The starting design was a 90-residue helical minibinder directed at ribosome-recycling factor from the Patescibacteria group.

Target sequence: MKDILKKFEEELHNANIWFRGEISSLRTGRATPALVEDVPVDSYGTKTPLKHIASISAPDARSLVIQPWDKGALEAIGKAIENSSLNFAPIADGDHIRLTLPQLTEERRKDLLKILNGKTEDVRMKTRRARDDAWKEVQQSEKDKTISEDEKFRAKDELQKKMDGFNAELESLREKKEKEIMEV

Starting design: SDAYDELAAGLSEEEIAERIEELKEYLAETMEQVDSGEISPAEAIDMVMAFFKMSFALSQHAKKNKKEAQALVKEQHKALARIIRLERAQ

Predicted complex (target, then binder):
């Protein structure tokens, strides 16, 4: 009995990990410091990662702001970004550099939402099948007299509780990613 | 990000000058320690980055000490480049 519930919990856990990986792979082009933080900048005779010589922030989903600690590095940082394969046009604005990402087209946004919703439904279907299979094993265990009728009903309640918790977290993850897609 | 700025914003010009002198001493000590092998280049990078952030915040709030704070930031930048060369030579 504990083995059936543990197996189902592991299947839910693996589905959660899989789904997190799948939605992370949906690239929206949202601005994050990670996009530029490792860009090598010529600095006093050596290539220095941008993150070591500047503050990098994302004030909105389409913008990065780079504030060098040493304002004398501003030109070198601008050139490093222009020479990178990142396809940004840096704009110097006083003591900092602003980068703006291209917006998603409406067609691309719709495509990403369709993919997101499809992946979500795939997970719902897979986990529903896993719950149904676990329930069949519980029913068979009662028929085989390995568990009591009371143990069967407790297992049913546990399966439902685990499924409800999983679906709530799945919807939360879907909503967060949907919001990200809509902001870009 | 705001912790350094909040600390600097609360300092008088005299306190800013004292903090600048402290940061000069910390930088010199860090460079001696990395040159002697007492600390690793990776440890020194972390220390100098903290000095960088504090010195930048001082330069943003300083009035008569502004140029001295900016000069310190430049010296810390040079030191960082030297530490990175040491790290890559290992």
């Amino acid at each position: 009995m504990k083995d059936i519930l543990k197996k189902f919990e592991e299947e839910l856990h693996n589905a959660n990990i899989w789904f997190r990986g799948e939605i992370s792979s949906l690239r929206t082009g949202r601005a994050t410091p990670a996009l530029v933080e490792d860009v090598p900048v010529d600095s006093y005779g050596t290539k220095t990662p941008l993150k070591h010589i500047a503050s990098i922030s994302a004030p909105d989903a389409r913008s990065l702001v780079i504030q060098p600690w040493d304002k004398g590095a501003l030109e070198a940082i601008g050139k490093a970004i222009e020479n990178s394969s990142l396809n940004f046009a840096p704009i110097a604005d006083g003591d900092h550099i602003r980068l703006t990402l291209p917006q998603l087209t409406e067609e691309r946004r719709k495509d990403l939402l369709k993919i997101l919703n499809g992946k979500t439904e795939d997970v719902r279907m897979k986990t529903r099948r896993a719950r149904d299979d676990a329930w069949k094993e519980v029913q068979q265990s009662e028929k085989d007299k390995t568990i009591s009728e009371d143990e069967k009903f407790r297992a049913k309640d546990e399966l439902q509780k685990k499924m409800d918790g999983f679906n709530a977290e799945l919807e939360s993850l879907r909503e967060k990613k949907e919001k990200e897609i809509m902001e870009v | 990000s705001d912790a350094y700025d909040e600390l600097a914003a609360g300092l008088s010009e005299e306190e800013i000058a004292e903090r600048i002198e402290e940061l000069k001493e910390y930088l010199a000590e860090t460079m001696e320690q990395v040159d002697s092998g007492e600390i690793s280049p990776a440890e020194a990078i972390d220390m100098v980055m903290a000095f960088f952030k504090m010195s930048f915040a001082l330069s943003q709030h300083a009035k008569k000490n502004k140029k001295e704070a900016q000069a310190l930031v430049k010296e810390q930048h040079k030191a960082l480049a030297r530490i990175i060369r040491l790290e890559r030579a290992q």

Binder helix 3 lay against target His52, Gln67 and Trp69. Helix 4 ran from target Asp70 past Ile53 to the stretch from Ser43 to Thr48, where it combined packing with hydrogen bonds. All structures and binding outcomes were computed, and none was measured. Each step made one replacement in the binder and was compared with the best design so far, called the reference.

## Step 1: R88Y

Binder Arg88, on helix 4, formed hydrogen bonds to target Thr46 and the backbone of Lys47. With tyrosine in its place, the design ranked far worse. No reliable binding pose emerged, possibly because a rigid ring could not reproduce the reach and hydrogen-bond donors of arginine.

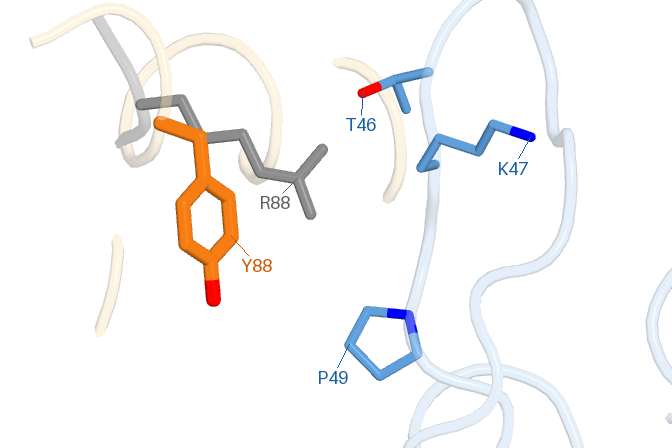
R88Y is overlaid on the reference pose near target Thr46, Lys47 and Pro49, with the old side chain gray, the new one orange and target residues blue. Dashes in these pictures mark polar contacts in a single prediction; some don't hold up in repeat predictions, and the text doesn't count them.

## Step 2: Q70E

Gln70 on binder helix 4 only grazed target Lys71. The glutamate variant was predicted to bind better and became the reference. Glu70 formed a salt bridge with that lysine, so the gain probably came from adding a complementary charge at nearly constant size.

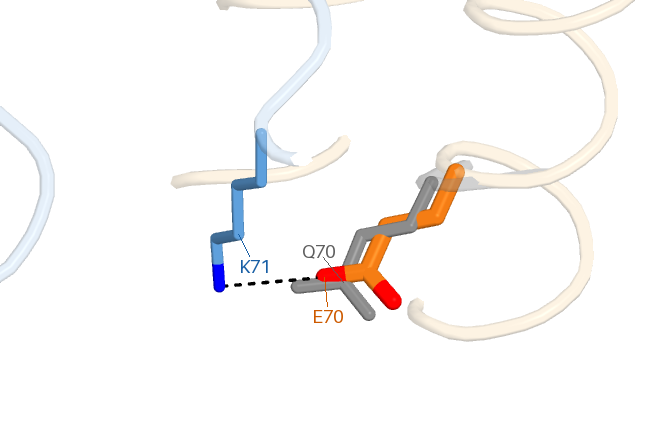
Q70E is shown beside target Lys71.

## Step 3: I45T

Binder Ile45, on helix 3, made marginal contact with target His52 in the reference. Predicted binding was weaker with threonine. The new side chain touched the histidine just as lightly, so the contacts did not explain the decline.

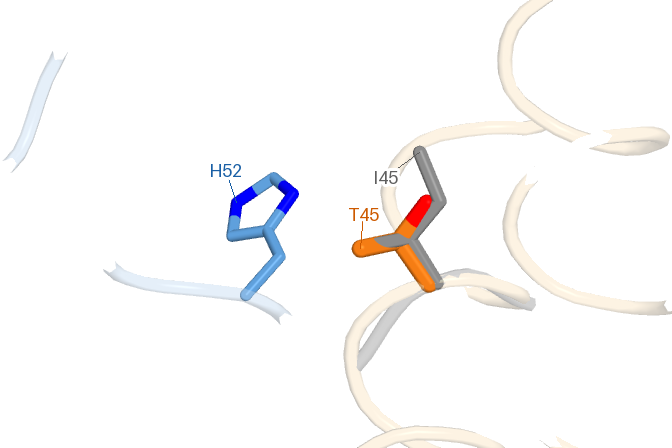
I45T is shown with target His52.

## Step 4: R88K

Lysine replaced binder Arg88, the hydrogen-bond partner of target Thr46 and the Lys47 backbone. This variant ranked worse. Lys88 kept the backbone bond but lost the one to Thr46, suggesting that the branched guanidinium group offered something that positive charge alone did not.

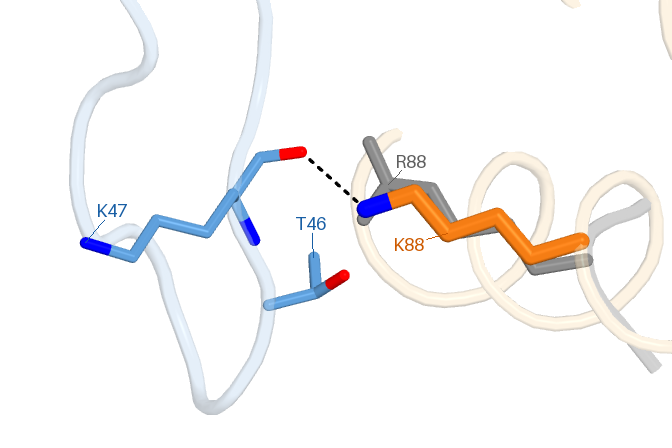
R88K appears next to target Thr46 and Lys47.

## Step 5: I84T

Ile84 on binder helix 4 rested against target Thr48. Threonine was predicted to diminish binding sharply, and the variant could not be placed on the target with confidence. A smaller, more polar side chain may have covered this strand too poorly.

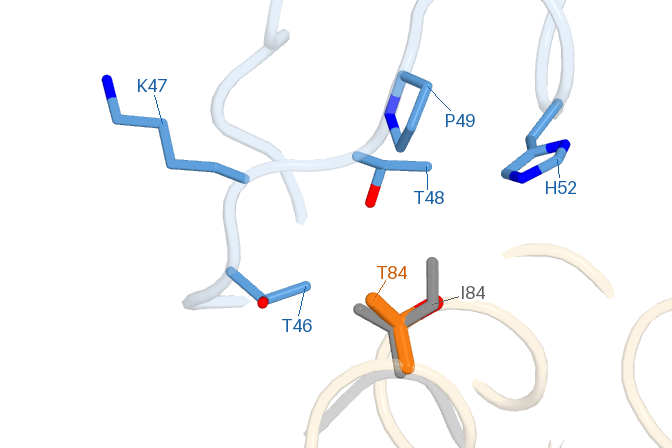
I84T is superposed on the reference pose near target Thr46, Thr48, Pro49 and His52.

## Step 6: H77I

Binder His77, on helix 4, formed hydrogen bonds to target Ser43 and Asp70 and also contacted Tyr44 and Ile53. The isoleucine variant ranked far worse. It had no dependable pose, perhaps because a nonpolar side chain that branches near the backbone (β-branched) fitted this partly polar site badly.

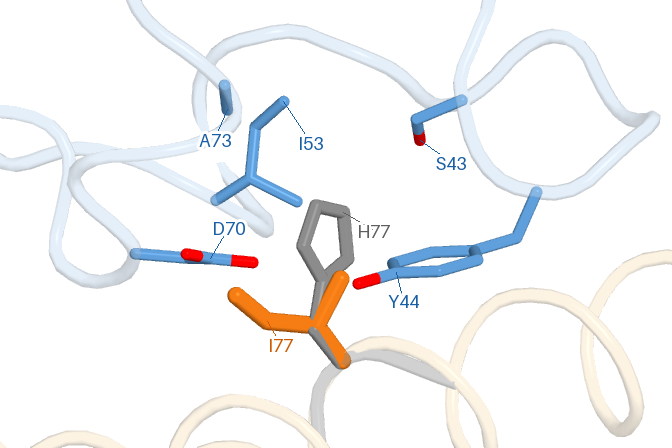
H77I is laid onto the reference pose among target Ser43, Tyr44, Ile53 and Asp70.

## Step 7: V73D

Val73 on binder helix 4 sat against target Asp70. Predicted binding was much weaker with aspartate, and the arrangement of the complex became uncertain. Burying a polar group was probably costly, and repulsion between the two carboxylates may have added to the penalty.

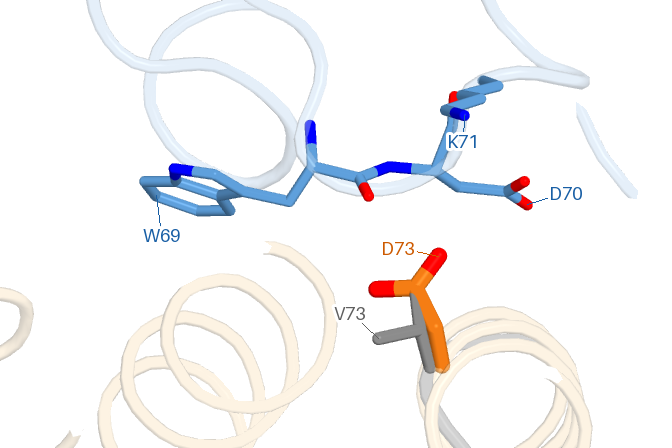
V73D is overlaid on the reference pose beside target Trp69, Asp70 and Lys71.

## Step 8: F56W

Binder Phe56, on helix 3, lay against target Gln67 and Trp69. With tryptophan there, the design was predicted to bind far worse. No trustworthy pose was obtained, but one plausible reason was that the larger ring system did not fit where the phenyl ring had.

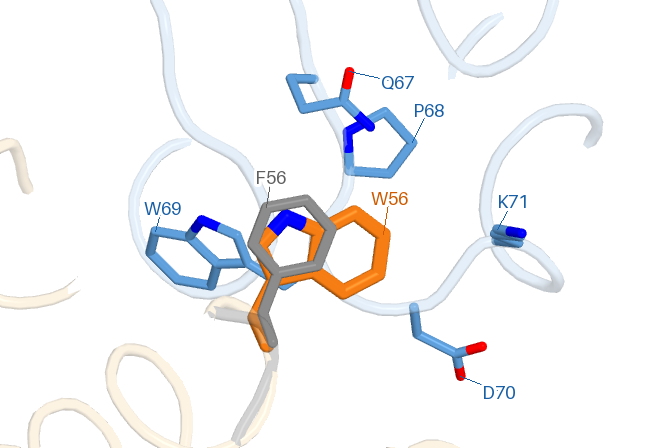
F56W is superposed on the reference pose near target Gln67, Pro68 and Trp69.

## Step 9: K78V

Lys78 on binder helix 4 leaned on target Tyr44. The valine replacement ranked far worse. Val78 still touched the tyrosine, while binder Phe52 lost contact with target Ile53 and Asp70. A short, β-branched residue may have suited the helix poorly and altered how the binder sat.

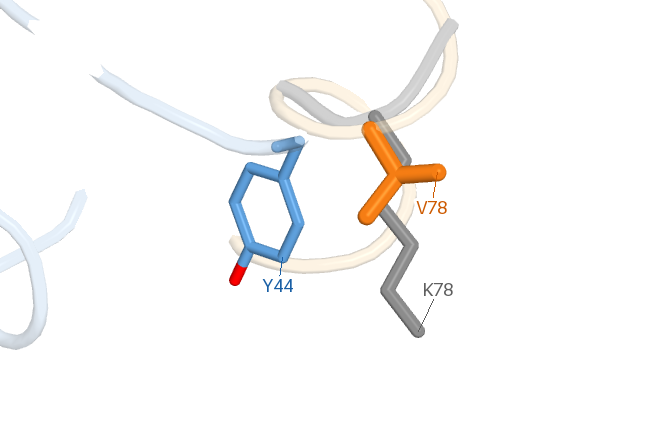
K78V is shown with target Tyr44.

## Step 10: M49V

Binder Met49, on helix 3, contacted target His52. Valine was predicted to boost binding, and it joined Q70E in the reference. Val49 touched both His52 and Trp69 of the target, and binder Arg88 gained packing against target Lys47. The compact side chain may have let the two surfaces settle closer together.

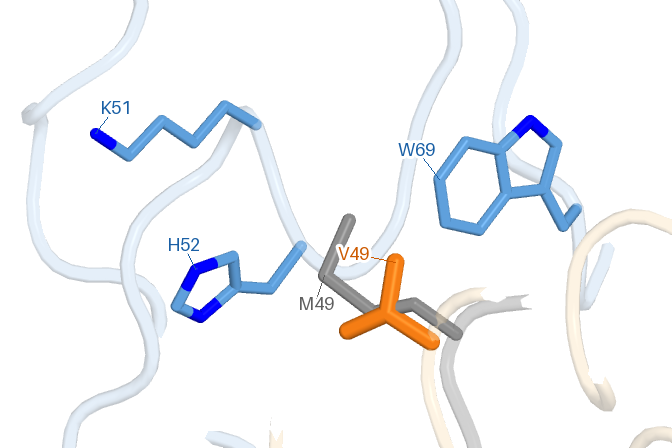
M49V appears among target Lys51, His52 and Trp69.

## Step 11: F52S

In the reference, Phe52 on binder helix 3 touched target Ile53, Trp69 and Asp70. The serine variant ranked better and was carried forward with Q70E and M49V.

Ser52 kept only the Trp69 contact, but binder Val73 and His77 now also reached that tryptophan, and binder Ile84 reached target Thr46. Meanwhile, binder Glu70 lost its salt bridge to target Lys71, and His77 lost its hydrogen bond and packing with target Ser43. Removing the bulky ring probably allowed a repacking around Trp69 that outweighed these losses.

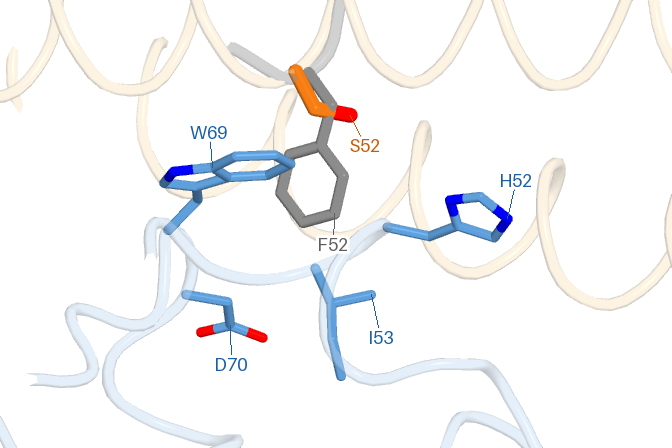
F52S is shown with target His52, Ile53, Trp69 and Asp70.

## Step 12: K78F

Phenylalanine replaced binder Lys78, which still rested on target Tyr44. Predicted binding was essentially unchanged, and the reference was retained. Phe78 kept the tyrosine contact, which apparently did not require a charge. A new backbone hydrogen bond between binder Lys74 and target Tyr44 brought no evident advantage.

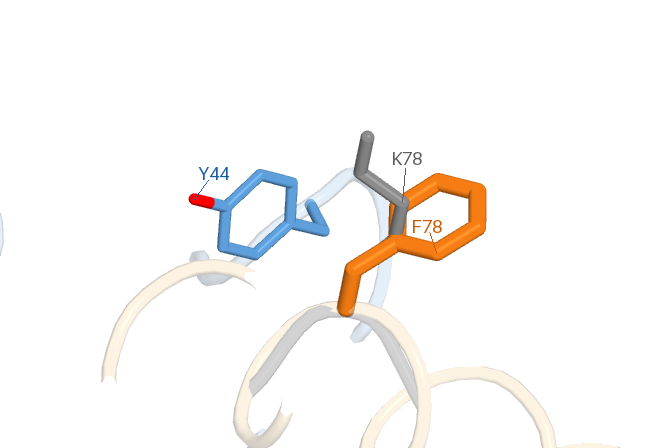
K78F appears beside target Tyr44.

## Step 13: H77Q

Binder His77 now lay against target Tyr44, Ile53 and Trp69. The glutamine variant ranked about level with the reference and was not adopted. Gln77 kept the first two contacts and lost the third. Its polarity and lack of β-branching may have made it a closer substitute than isoleucine, although the two were tested in different references.

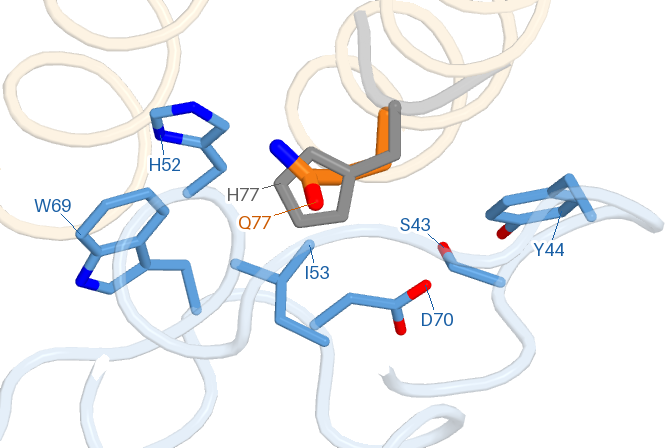
H77Q is shown among target Tyr44, Ile53, Trp69 and their neighbors.

## Step 14: K74N

Lys74 on binder helix 4 lay along target Asp70 and formed a salt bridge with it. Asparagine was predicted to diminish binding. Asn74 merely brushed target Tyr44 and Asp70, so the loss of both charge and reach was the likely cause.

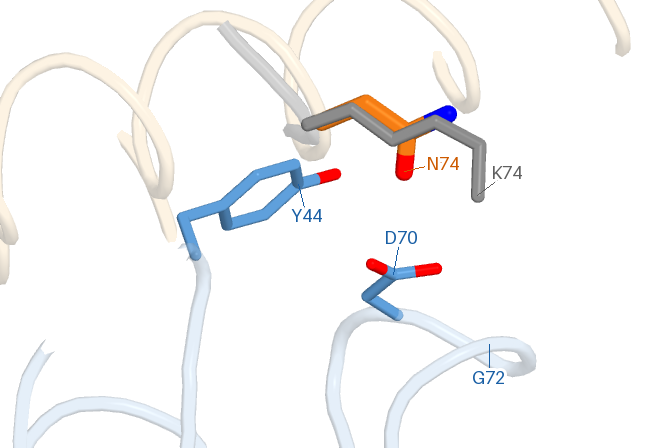
K74N is shown near target Tyr44, Asp70 and Gly72.

## Step 15: V73N

Binder Val73 contacted both Trp69 and Asp70 of the target at this stage. With asparagine, predicted binding was far weaker. Asn73 still touched Trp69 and formed a hydrogen bond to its backbone, but no longer contacted Asp70. Binder Glu70 regained its salt bridge to target Lys71, whereas binder Lys74 lost its bridge to target Asp70 and gained contact with Tyr44. Together with V73D, this suggested a need for nonpolar packing that new polar bonds could not meet.

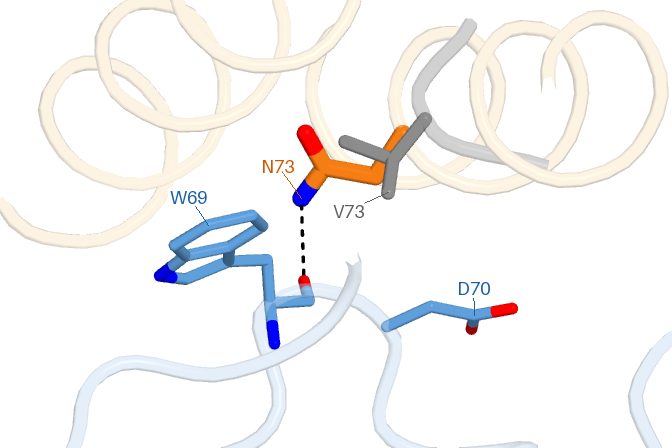
V73N appears next to target Trp69 and Asp70.

## Step 16: R85N

Arg85 on binder helix 4 formed hydrogen bonds to target Thr46 and the Tyr44 backbone. Asparagine left the ranking much the same, and arginine stayed in the reference. Asn85 kept only the Thr46 bond, which implied that the backbone bond contributed little.

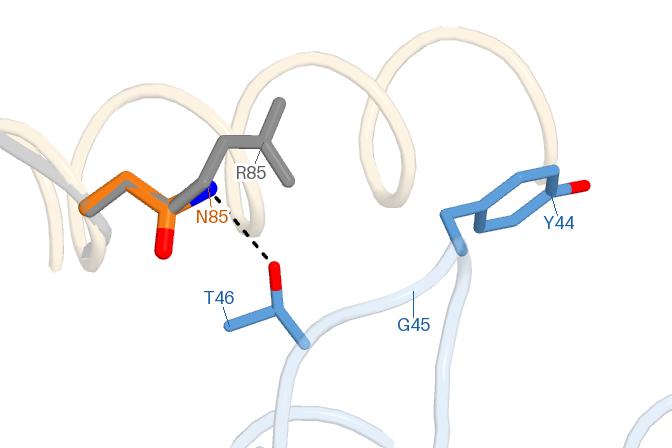
R85N is shown with target Tyr44, Gly45 and Thr46.

## Step 17: K78M

Binder Lys78, in contact with target Tyr44, was changed to methionine. The variant was predicted to bind about as well as the reference, which was kept. Met78 preserved the contact. Lysine, phenylalanine and methionine are all longer than valine and lack its β-branch, which may explain their similar rankings, though valine was tested in an earlier reference.

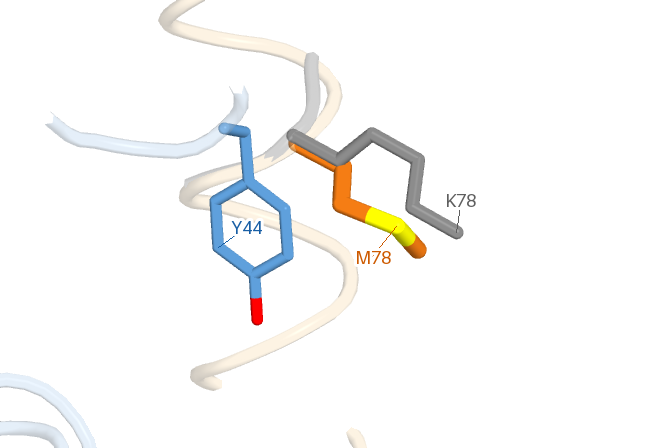
K78M is shown beside target Tyr44.

## Step 18: F56E

Glutamate replaced binder Phe56, whose ring rested on target Gln67 and Trp69. The design ranked far worse and yielded no reliable pose. Taken with F56W, the result pointed to a site that favored a nonpolar side chain of about the size of phenylalanine.

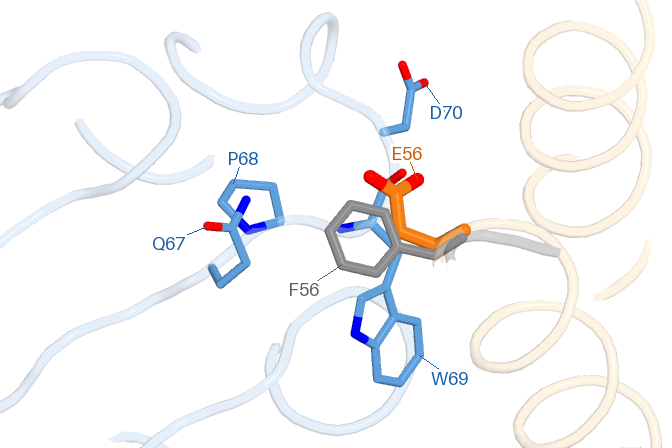
F56E is overlaid on the reference pose near target Gln67, Pro68, Trp69 and Asp70.

## Final design and target preferences

The best design carried Q70E, M49V and F52S. It ranked far better than the starting design, and its interface was predicted with confidence.

Final design: SDAYDELAAGLSEEEIAERIEELKEYLAETMEQVDSGEISPAEAIDMVVAFSKMSFALSQHAKKNKKEAEALVKEQHKALARIIRLERAQ

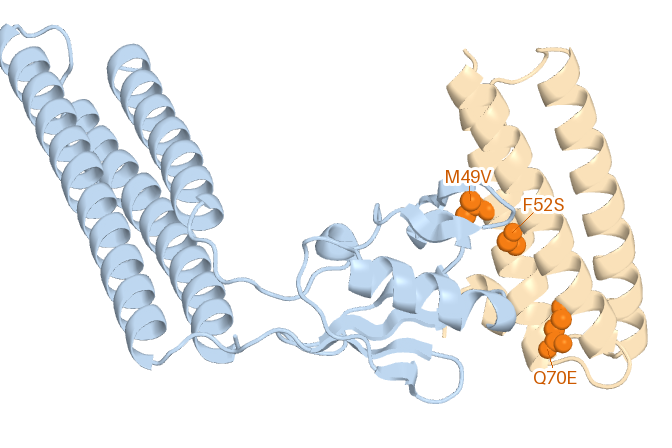
The final complex is shown with the target pale blue, the binder pale orange and the side chains that differ from the start as orange spheres.

The predictions favored close packing around target Trp69 and His52. On binder helix 3, this meant compact residues at positions 49 and 52 (valine and serine), phenylalanine at 56, and isoleucine over threonine at 45. On helix 4, they favored nonpolar Val73 against target Trp69 and Asp70, positively charged Lys74 opposite Asp70, and histidine or glutamine at 77 against target Tyr44 and Ile53. The target strand from Thr46 to Thr48 was best served by the binder's hydrophobic Ile84 and hydrogen-bonding Arg88. Binder Glu70 helped when introduced, although its salt bridge was absent from the final model.

Binder position 78 accepted lysine, methionine or phenylalanine, and position 85 accepted arginine or asparagine. The predictions most strongly disfavored polar or acidic replacements at the nonpolar positions 56, 73 and 84, tryptophan at 56, tyrosine at 88, and the β-branched residues tried at 77 and 78.